Researcher: The target is the heavy-metal-associated domain-containing protein from Thermus.

Target sequence: MNRVMIGIRGEPTPEGMARILSALRRLEGVQSAQTTGPAQLLVEYDPQALTVMDLIRTIREEGFLAGML

Starting binder: SSKFKVKKLDEEGAKDFPEVGDLLAELEEARENGDDDEYDDAEDAIFDWLAAEEQSGAAEATWDEDDDDEDAAILTLKKRSDPSKTLTVTIKAV

Predicted complex (target, then binder):
């Protein structure tokens, strides 16, 4: 199980963050996703199930650009 | 939904990462032409490539914040076999 801190570009609204968290939590291999700030989140995931790039891709599909912190 | 603009691409580094460098060029051309299908295909191929490189460990990929532009991120790729081979790309949501 790995952990990654992710920053969201563009200062998402609380509604945008909620959509991102919901999408990440639905991914197979994501154990948890939670905010650590208004544009920051922490994801616990199984590195044999998915990669950090899969997390960033999922956030992109919700309309946001993300990066590792 | 928004699209990515390739704001800055390290052309010397692209020679060391020709597959993703070509995909980034295709992405930008599709965006400029308004070709949504080609844009989506190129974006998917880029993320597929990045995920494969992370899984294999052949290249190290990092995404950093751009201190000067809150809507941009900086992708840096380094070959693990030769870290002097580096590609830097600044990508902006538009």
């Amino acid at each position: 199980m790995n952990r990654v801190m992710i920053g969201i570009r563009g200062e998402p609204t609380p509604e945008g963050m909620a959509r991102i968290l919901s999408a990440l939590r639905r991914l197979e291999g994501v154990q948890s996703a939670q905010t650590t700030g208004p544009a920051q989140l922490l994801v616990e995931y199984d590195p044999q199930a998915l990669t950090v790039m899969d997390l960033i891709r999922t956030i992109r599909e919700e309309g946001f650009l993300a990066g590792m912190l | 939904s928004s699209k990515f603009k390739v704001k800055k691409l390290d052309e010397e580094g692209a020679k060391d990462f020709p597959e993703v460098g070509d995909l980034l060029a295709e992405l930008e051309e599709a965006r400029e032409n308004g070709d949504d299908d080609e844009y989506d295909d190129a974006e998917d191929a880029i993320f597929d490539w990045l995920a494969a490189e992370e899984q294999s460990g052949a290249a190290e990929a990092t995404w950093d914040e751009d201190d000067d532009d809150e809507d941009a991120a900086i992708l840096t790729l380094k070959k693990r076999s030769d870290p002097s081979k580096t590609l830097t790309v600044t990508i902006k949501a538009v």

All structures and binding effects discussed here are computed, not measured.

The first mutant is L50F+A51V+E70I. What do the original residues touch, and how does it fare?

Modeller: In binder helix 3, Leu50 rests on target Met53 and Ala51 grazes that patch. Loop residue Glu70 makes backbone hydrogen bonds to target Arg9 and Gly10, near the like-charged Glu11. The mutant ranks worse, so the start remains our reference, the design to beat. With no reliable binding pose, the cause is unclear.

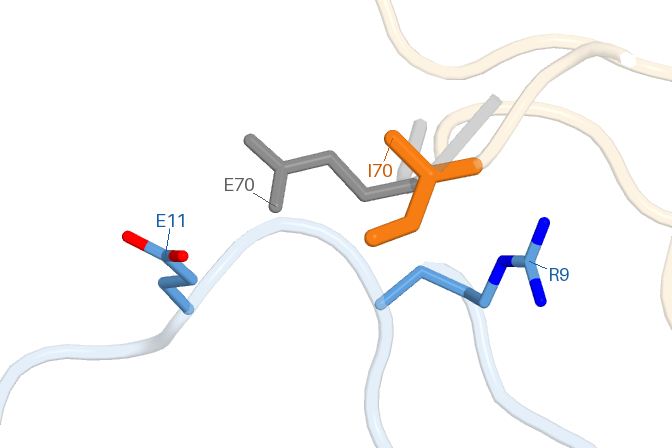
E70I is shown near target Arg9 and Glu11, with the old side chain gray, the new one orange and target residues blue. Dashes in these pictures mark polar contacts in a single prediction; the text counts only contacts that most of the models share.

Researcher: What about F4L, in strand 1?

Modeller: Phe4 lies against target Arg60 and Leu65. The mutant is predicted to bind far better and becomes the reference. Leucine keeps both partners, while binder Phe47 gains contact with target Met53, and binder Ala93 with target Leu65. The smaller side chain may let the surrounding surfaces settle together.

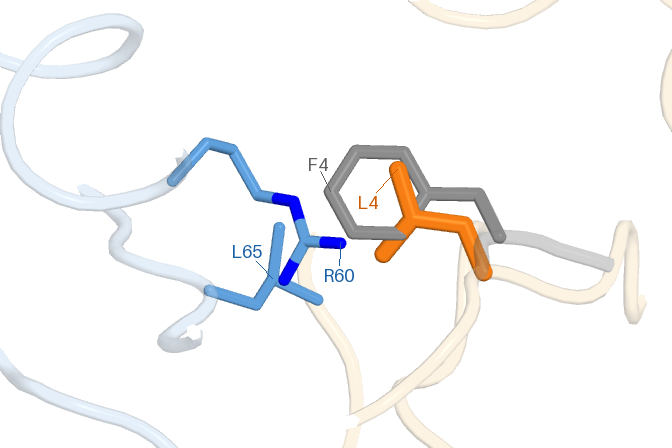
F4L is shown with target Arg60 and Leu65.

Researcher: And L4F+E54Y+E65F?

Modeller: Besides undoing that replacement, it changes Glu54 in helix 3, hydrogen-bonded to target Thr51, and Glu65 in strand 2, which forms a salt bridge with target Arg9 and pairs backbones with Met68. It ranks far worse. No dependable pose emerges, and although restoring Phe4 probably contributes, the effects cannot be separated.

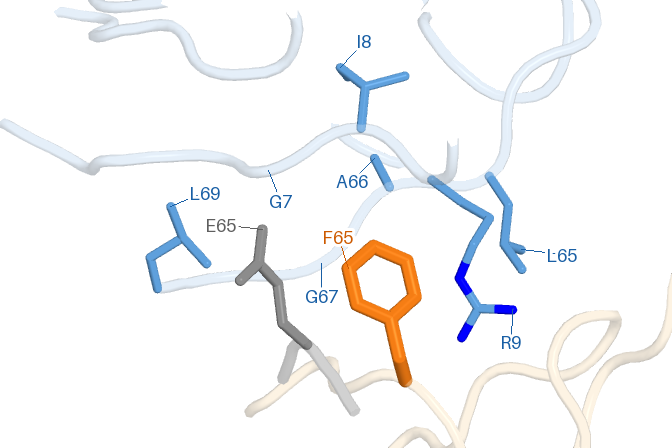
E65F is shown among target Gly7, Arg9, Gly67 and Leu69.

Researcher: What does E43S do?

Modeller: Glu43, in helix 3, forms a salt bridge with target Arg60. With serine, the design is predicted to bind far worse. Ser43 makes no lasting contact, and binder Phe47 loses target Met53. Serine is probably too short to engage the arginine.

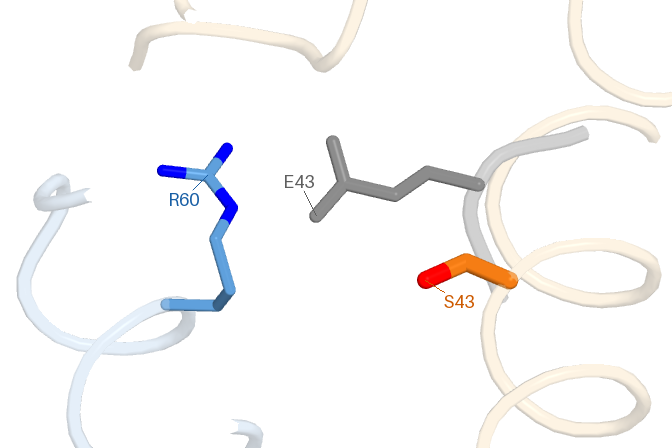
E43S is shown beside target Arg60.

Researcher: How about D64V, in strand 2?

Modeller: Asp64 only skims target Gly67 and Met68. This mutant ranks better, and Val64 joins Leu4 in the reference. Valine nestles against target Met68. Its branched, nonpolar side chain suits both a strand and a methionine neighbour, which may explain the gain.

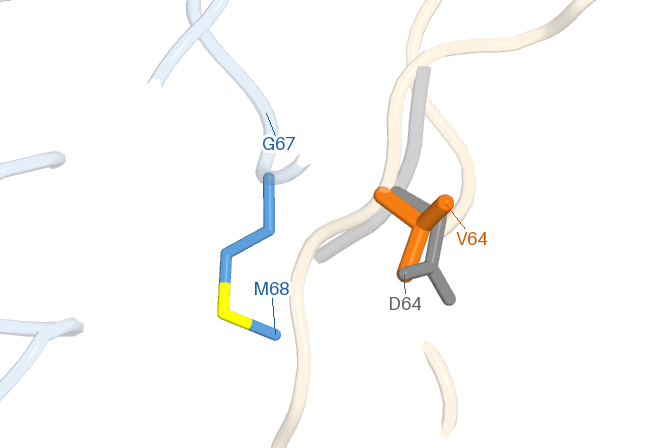
D64V is shown with target Gly67 and Met68.

Researcher: What happens with L4F+V64S+D71N?

Modeller: Leu4 touches target Arg60 and Leu65, Val64 touches target Met68, and loop residue Asp71 brushes target Arg9, Gly10 and Leu65. The combination ranks worse. Phe4 and Asn71 keep the same neighbours, but Ser64 hardly reaches target Met68, and binder Glu65 loses its backbone bond there. Both the loosened strand and Phe4 could contribute.

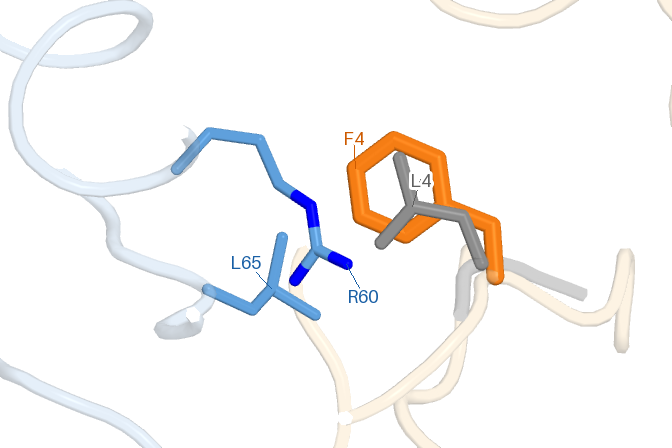
L4F is shown against target Arg60 and Leu65.

Researcher: And L4F alone?

Modeller: Again, Leu4 starts against target Arg60 and Leu65. The mutant is predicted to bind far worse. Phenylalanine touches the same residues, but binder Val64 loses target Met68. That supports leucine at position 4, perhaps because the ring alters how the whole binder sits.

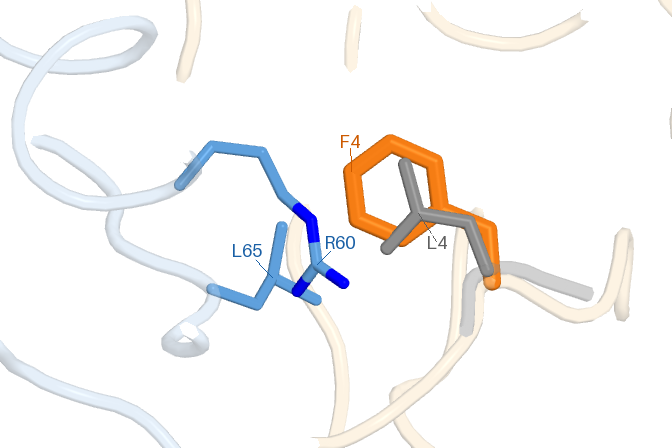
The single replacement L4F is shown with target Arg60 and Leu65.

Researcher: What does D66S change?

Modeller: Asp66, in a loop, has a backbone hydrogen bond to target Arg9. The mutant ranks about the same, and the reference keeps aspartate. Serine preserves the bond, suggesting that the carboxylate matters little here.

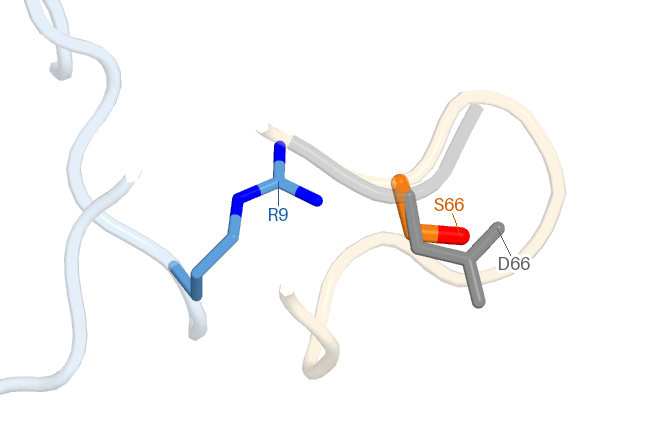
D66S is shown next to target Arg9.

Researcher: How does A51I fare?

Modeller: Ala51, in helix 3, makes only glancing contact with target Met53. Isoleucine there ranks far worse. The binder cannot be placed with confidence, so any reason is tentative, but there may be too little room for a bulky, branched side chain.

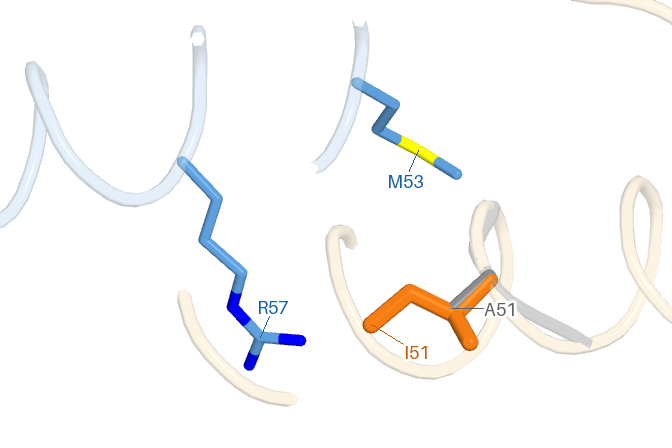
A51I is laid onto the reference pose near target Met53 and Arg57.

Researcher: What about E43K+A72R+I91K?

Modeller: Glu43 pairs with target Arg60, Ala72 in strand 3 has a backbone hydrogen bond to target Arg9, and Ile91 in strand 4 grazes target Leu65. This mutant is predicted to bind far worse, and its pose is uncertain. Adding positive charges opposite an arginine-rich surface plausibly causes repulsion, though no single replacement can be blamed.

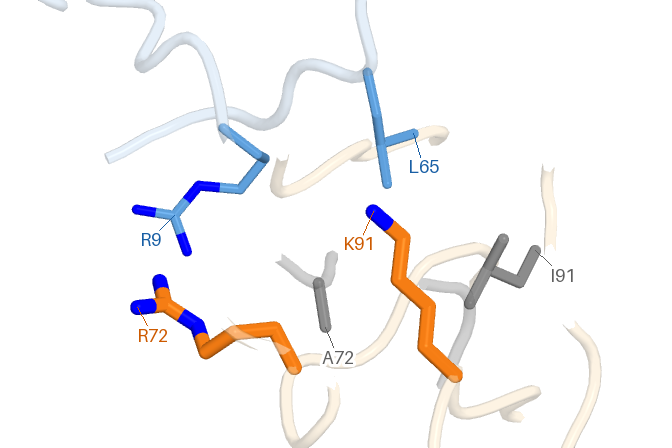
A72R and I91K are laid onto the reference pose near target Arg9 and Leu65.

Researcher: And E65W?

Modeller: Binder Glu65 lies across target Gly7, Arg9, Gly67 and Leu69, with its salt bridge to Arg9 and backbone bond to Met68. The mutant ranks far worse. Tryptophan adds contact with target Ile8 and a hydrogen bond to the Gly7 backbone, but forfeits the salt bridge and the Met68 bond. Binder Glu54 also loses its hydrogen bond to target Thr51. The large ring may shift the binder at a cost its new contacts cannot repay.

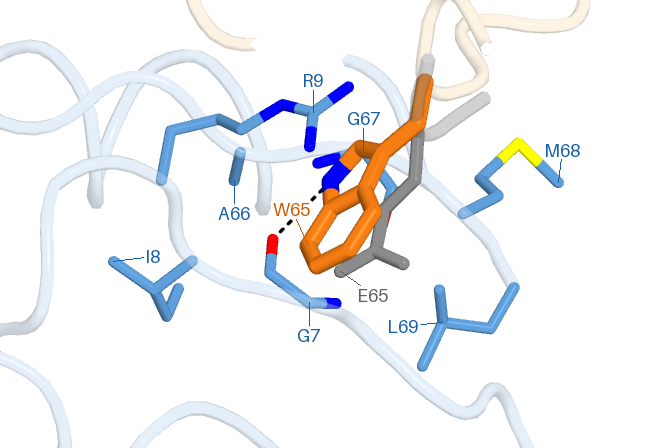
E65W is shown among target Gly7, Ile8, Arg9, Met68 and Leu69.

Researcher: What happens with A61I+E65F+E70Y?

Modeller: Ala61, in strand 2, has no lasting target contact. Glu65 bridges to target Arg9, and Glu70 pairs backbones with target Gly10, close to Glu11. The mutant is predicted to bind better, and all three replacements enter the reference.

Ile61 reaches target Met53. Phe65 covers target Gly7 through Arg9, Leu65 through Gly67, and Leu69. Tyr70 leans on target Arg9, with a backbone hydrogen bond to it. Broader nonpolar contact and less repulsion from target Glu11 may both help. None earns the credit alone, particularly as E65F also appears in a mutant that ranks far worse.

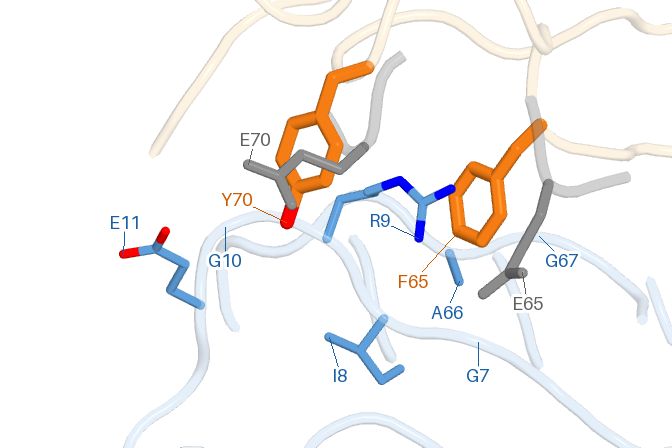
E65F and E70Y are shown with target Gly7 through Glu11, Ala66 and Gly67.

Researcher: How about W63N, in strand 2?

Modeller: Trp63 sits against target Met53 and Ile56, hydrogen-bonds to the Ala66 backbone, and pairs its own backbone with Met68. With asparagine, the design ranks far worse. The binder adopts a different pose, in which Asn63 merely brushes target Val4 and Met5. The tryptophan probably anchors the binder between the target's helix and strand, a span too large and nonpolar for asparagine.

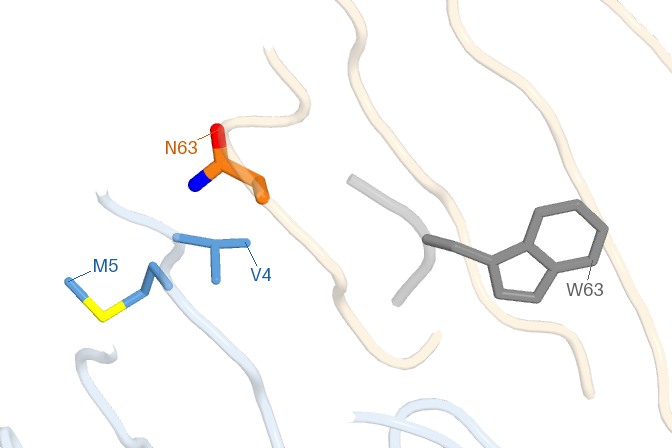
W63N is shown near target Val4 and Met5, with the reference binder laid onto the new pose.

Researcher: What does D71I do?

Modeller: Loop residue Asp71 now just skims target Leu65. The mutant is predicted to bind worse. Isoleucine's contact is equally faint, and binder Glu54 gains contact with target Val52, so the contacts do not explain the decline.

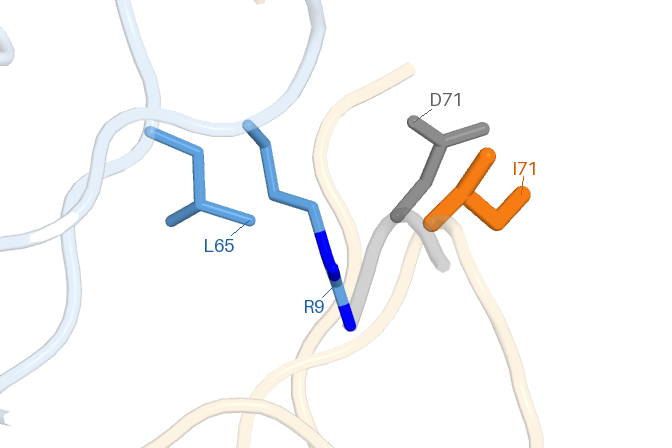
D71I is shown near target Arg9 and Leu65.

Researcher: And W63M?

Modeller: This replaces the ring spanning target Met53, Ile56 and Ala66. The mutant ranks worse. Methionine retains target Ile56 and the backbone pairing with Met68, but loses Met53 and the Ala66 bond. Binder Asp44 also loses its salt bridge to target Arg57. A flexible nonpolar chain seems to do only part of tryptophan's job.

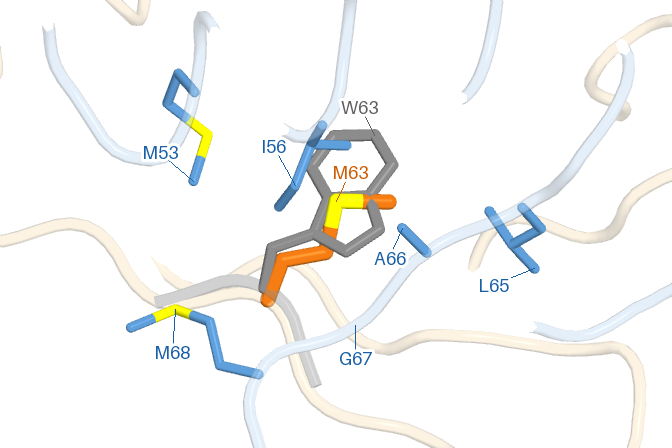
W63M is shown among target Met53, Ile56, Ala66 and Met68.

Researcher: How does D48P+I61W+Y70I fare?

Modeller: Asp48, in helix 3, forms a salt bridge with target Arg57, while Ile61 touches target Met53 and Tyr70 touches target Arg9. Together the replacements rank far worse. Trp61 reaches target Val52 and Met53, and Ile70 keeps target Arg9, but Pro48 loses the salt bridge. Proline also tends to disrupt helices, making it a likely but unproven cause.

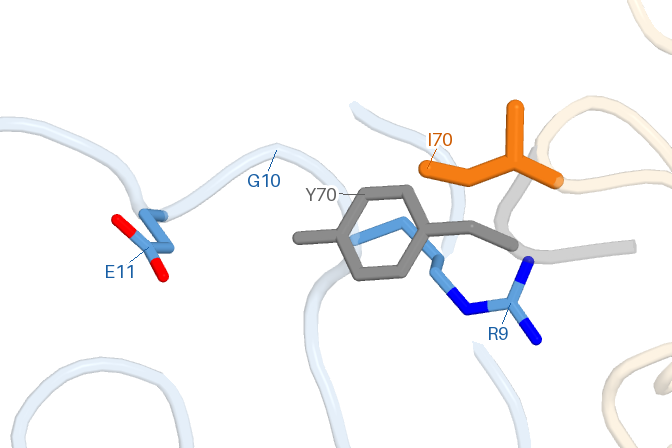
Y70I is shown with target Arg9, Gly10 and Glu11.

Researcher: What about E43F?

Modeller: Glu43 still forms its salt bridge with target Arg60. The mutant is predicted to bind about as well, so the reference keeps glutamate. Phenylalanine lies against target Arg57 and Arg60. Contact between ring and arginines may make up for the lost charge pair, something serine cannot offer.

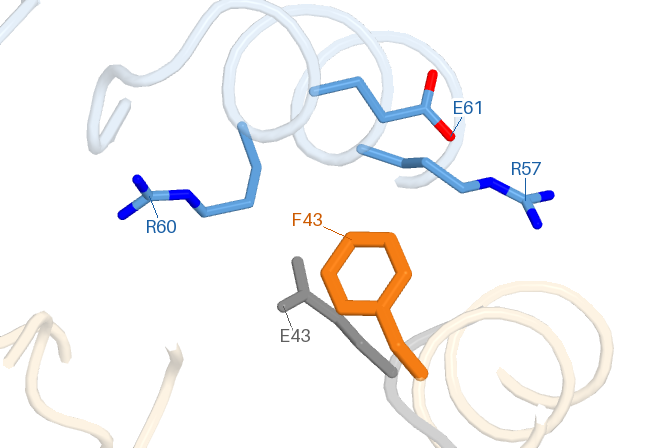
E43F is shown beside target Arg57, Arg60 and Glu61.

Researcher: And Y39L+F47R+D71P?

Modeller: In helix 3, Tyr39 grazes target Arg60, while Phe47 presses against target Met53, Ile56, Arg57 and Arg60. Asp71 brushes target Leu65. This mutant ranks far worse, with no trustworthy pose. Arg47 would put a positive charge between target arginines in place of a well-seated ring, though the other replacements may also matter.

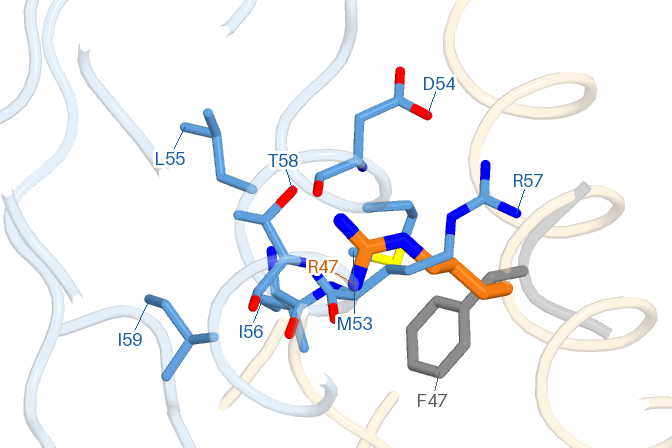
F47R is laid onto the reference pose beside target Met53 through Ile59.

Researcher: Which design ranks best overall?

Modeller: The one carrying F4L+A61I+D64V+E65F+E70Y. It is predicted to bind far better than the start, and its interface is modelled with confidence.

Final binder: SSKLKVKKLDEEGAKDFPEVGDLLAELEEARENGDDDEYDDAEDAIFDWLAAEEQSGAAEITWVFDDDDYDAAILTLKKRSDPSKTLTVTIKAV

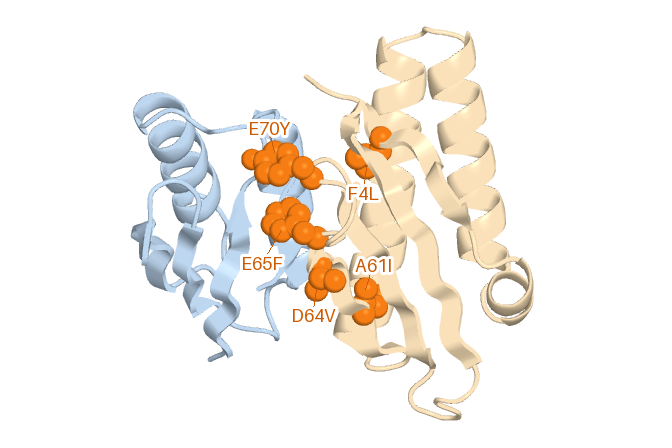
The final complex is shown with the target pale blue, the binder pale orange and the side chains that differ from the start as orange spheres.

Researcher: What does this target want from a binder?

Modeller: The predictions favor a nonpolar centre, with binder Phe47 and Trp63 against target Met53 and Ile56, and binder Leu50 and Ile61 also meeting that methionine. Strand 2 pairs its backbone with target Met68 and benefits from valine at position 64. Binder Phe65 and Tyr70 cover the region around target Arg9, though they are supported only as a set with Ile61.

Facing target Arg57 and Arg60, the favored design keeps acidic Asp44 and Asp48, has leucine at position 4, and uses a side chain at 43 that reaches the arginine, either glutamate or phenylalanine.

The predictions argue against binder phenylalanine at 4, serine at 43, isoleucine at 51 or 71, tryptophan at 65, and giving up Trp63. Less directly, they also disfavor proline in helix 3 and positive charges facing the target's arginines.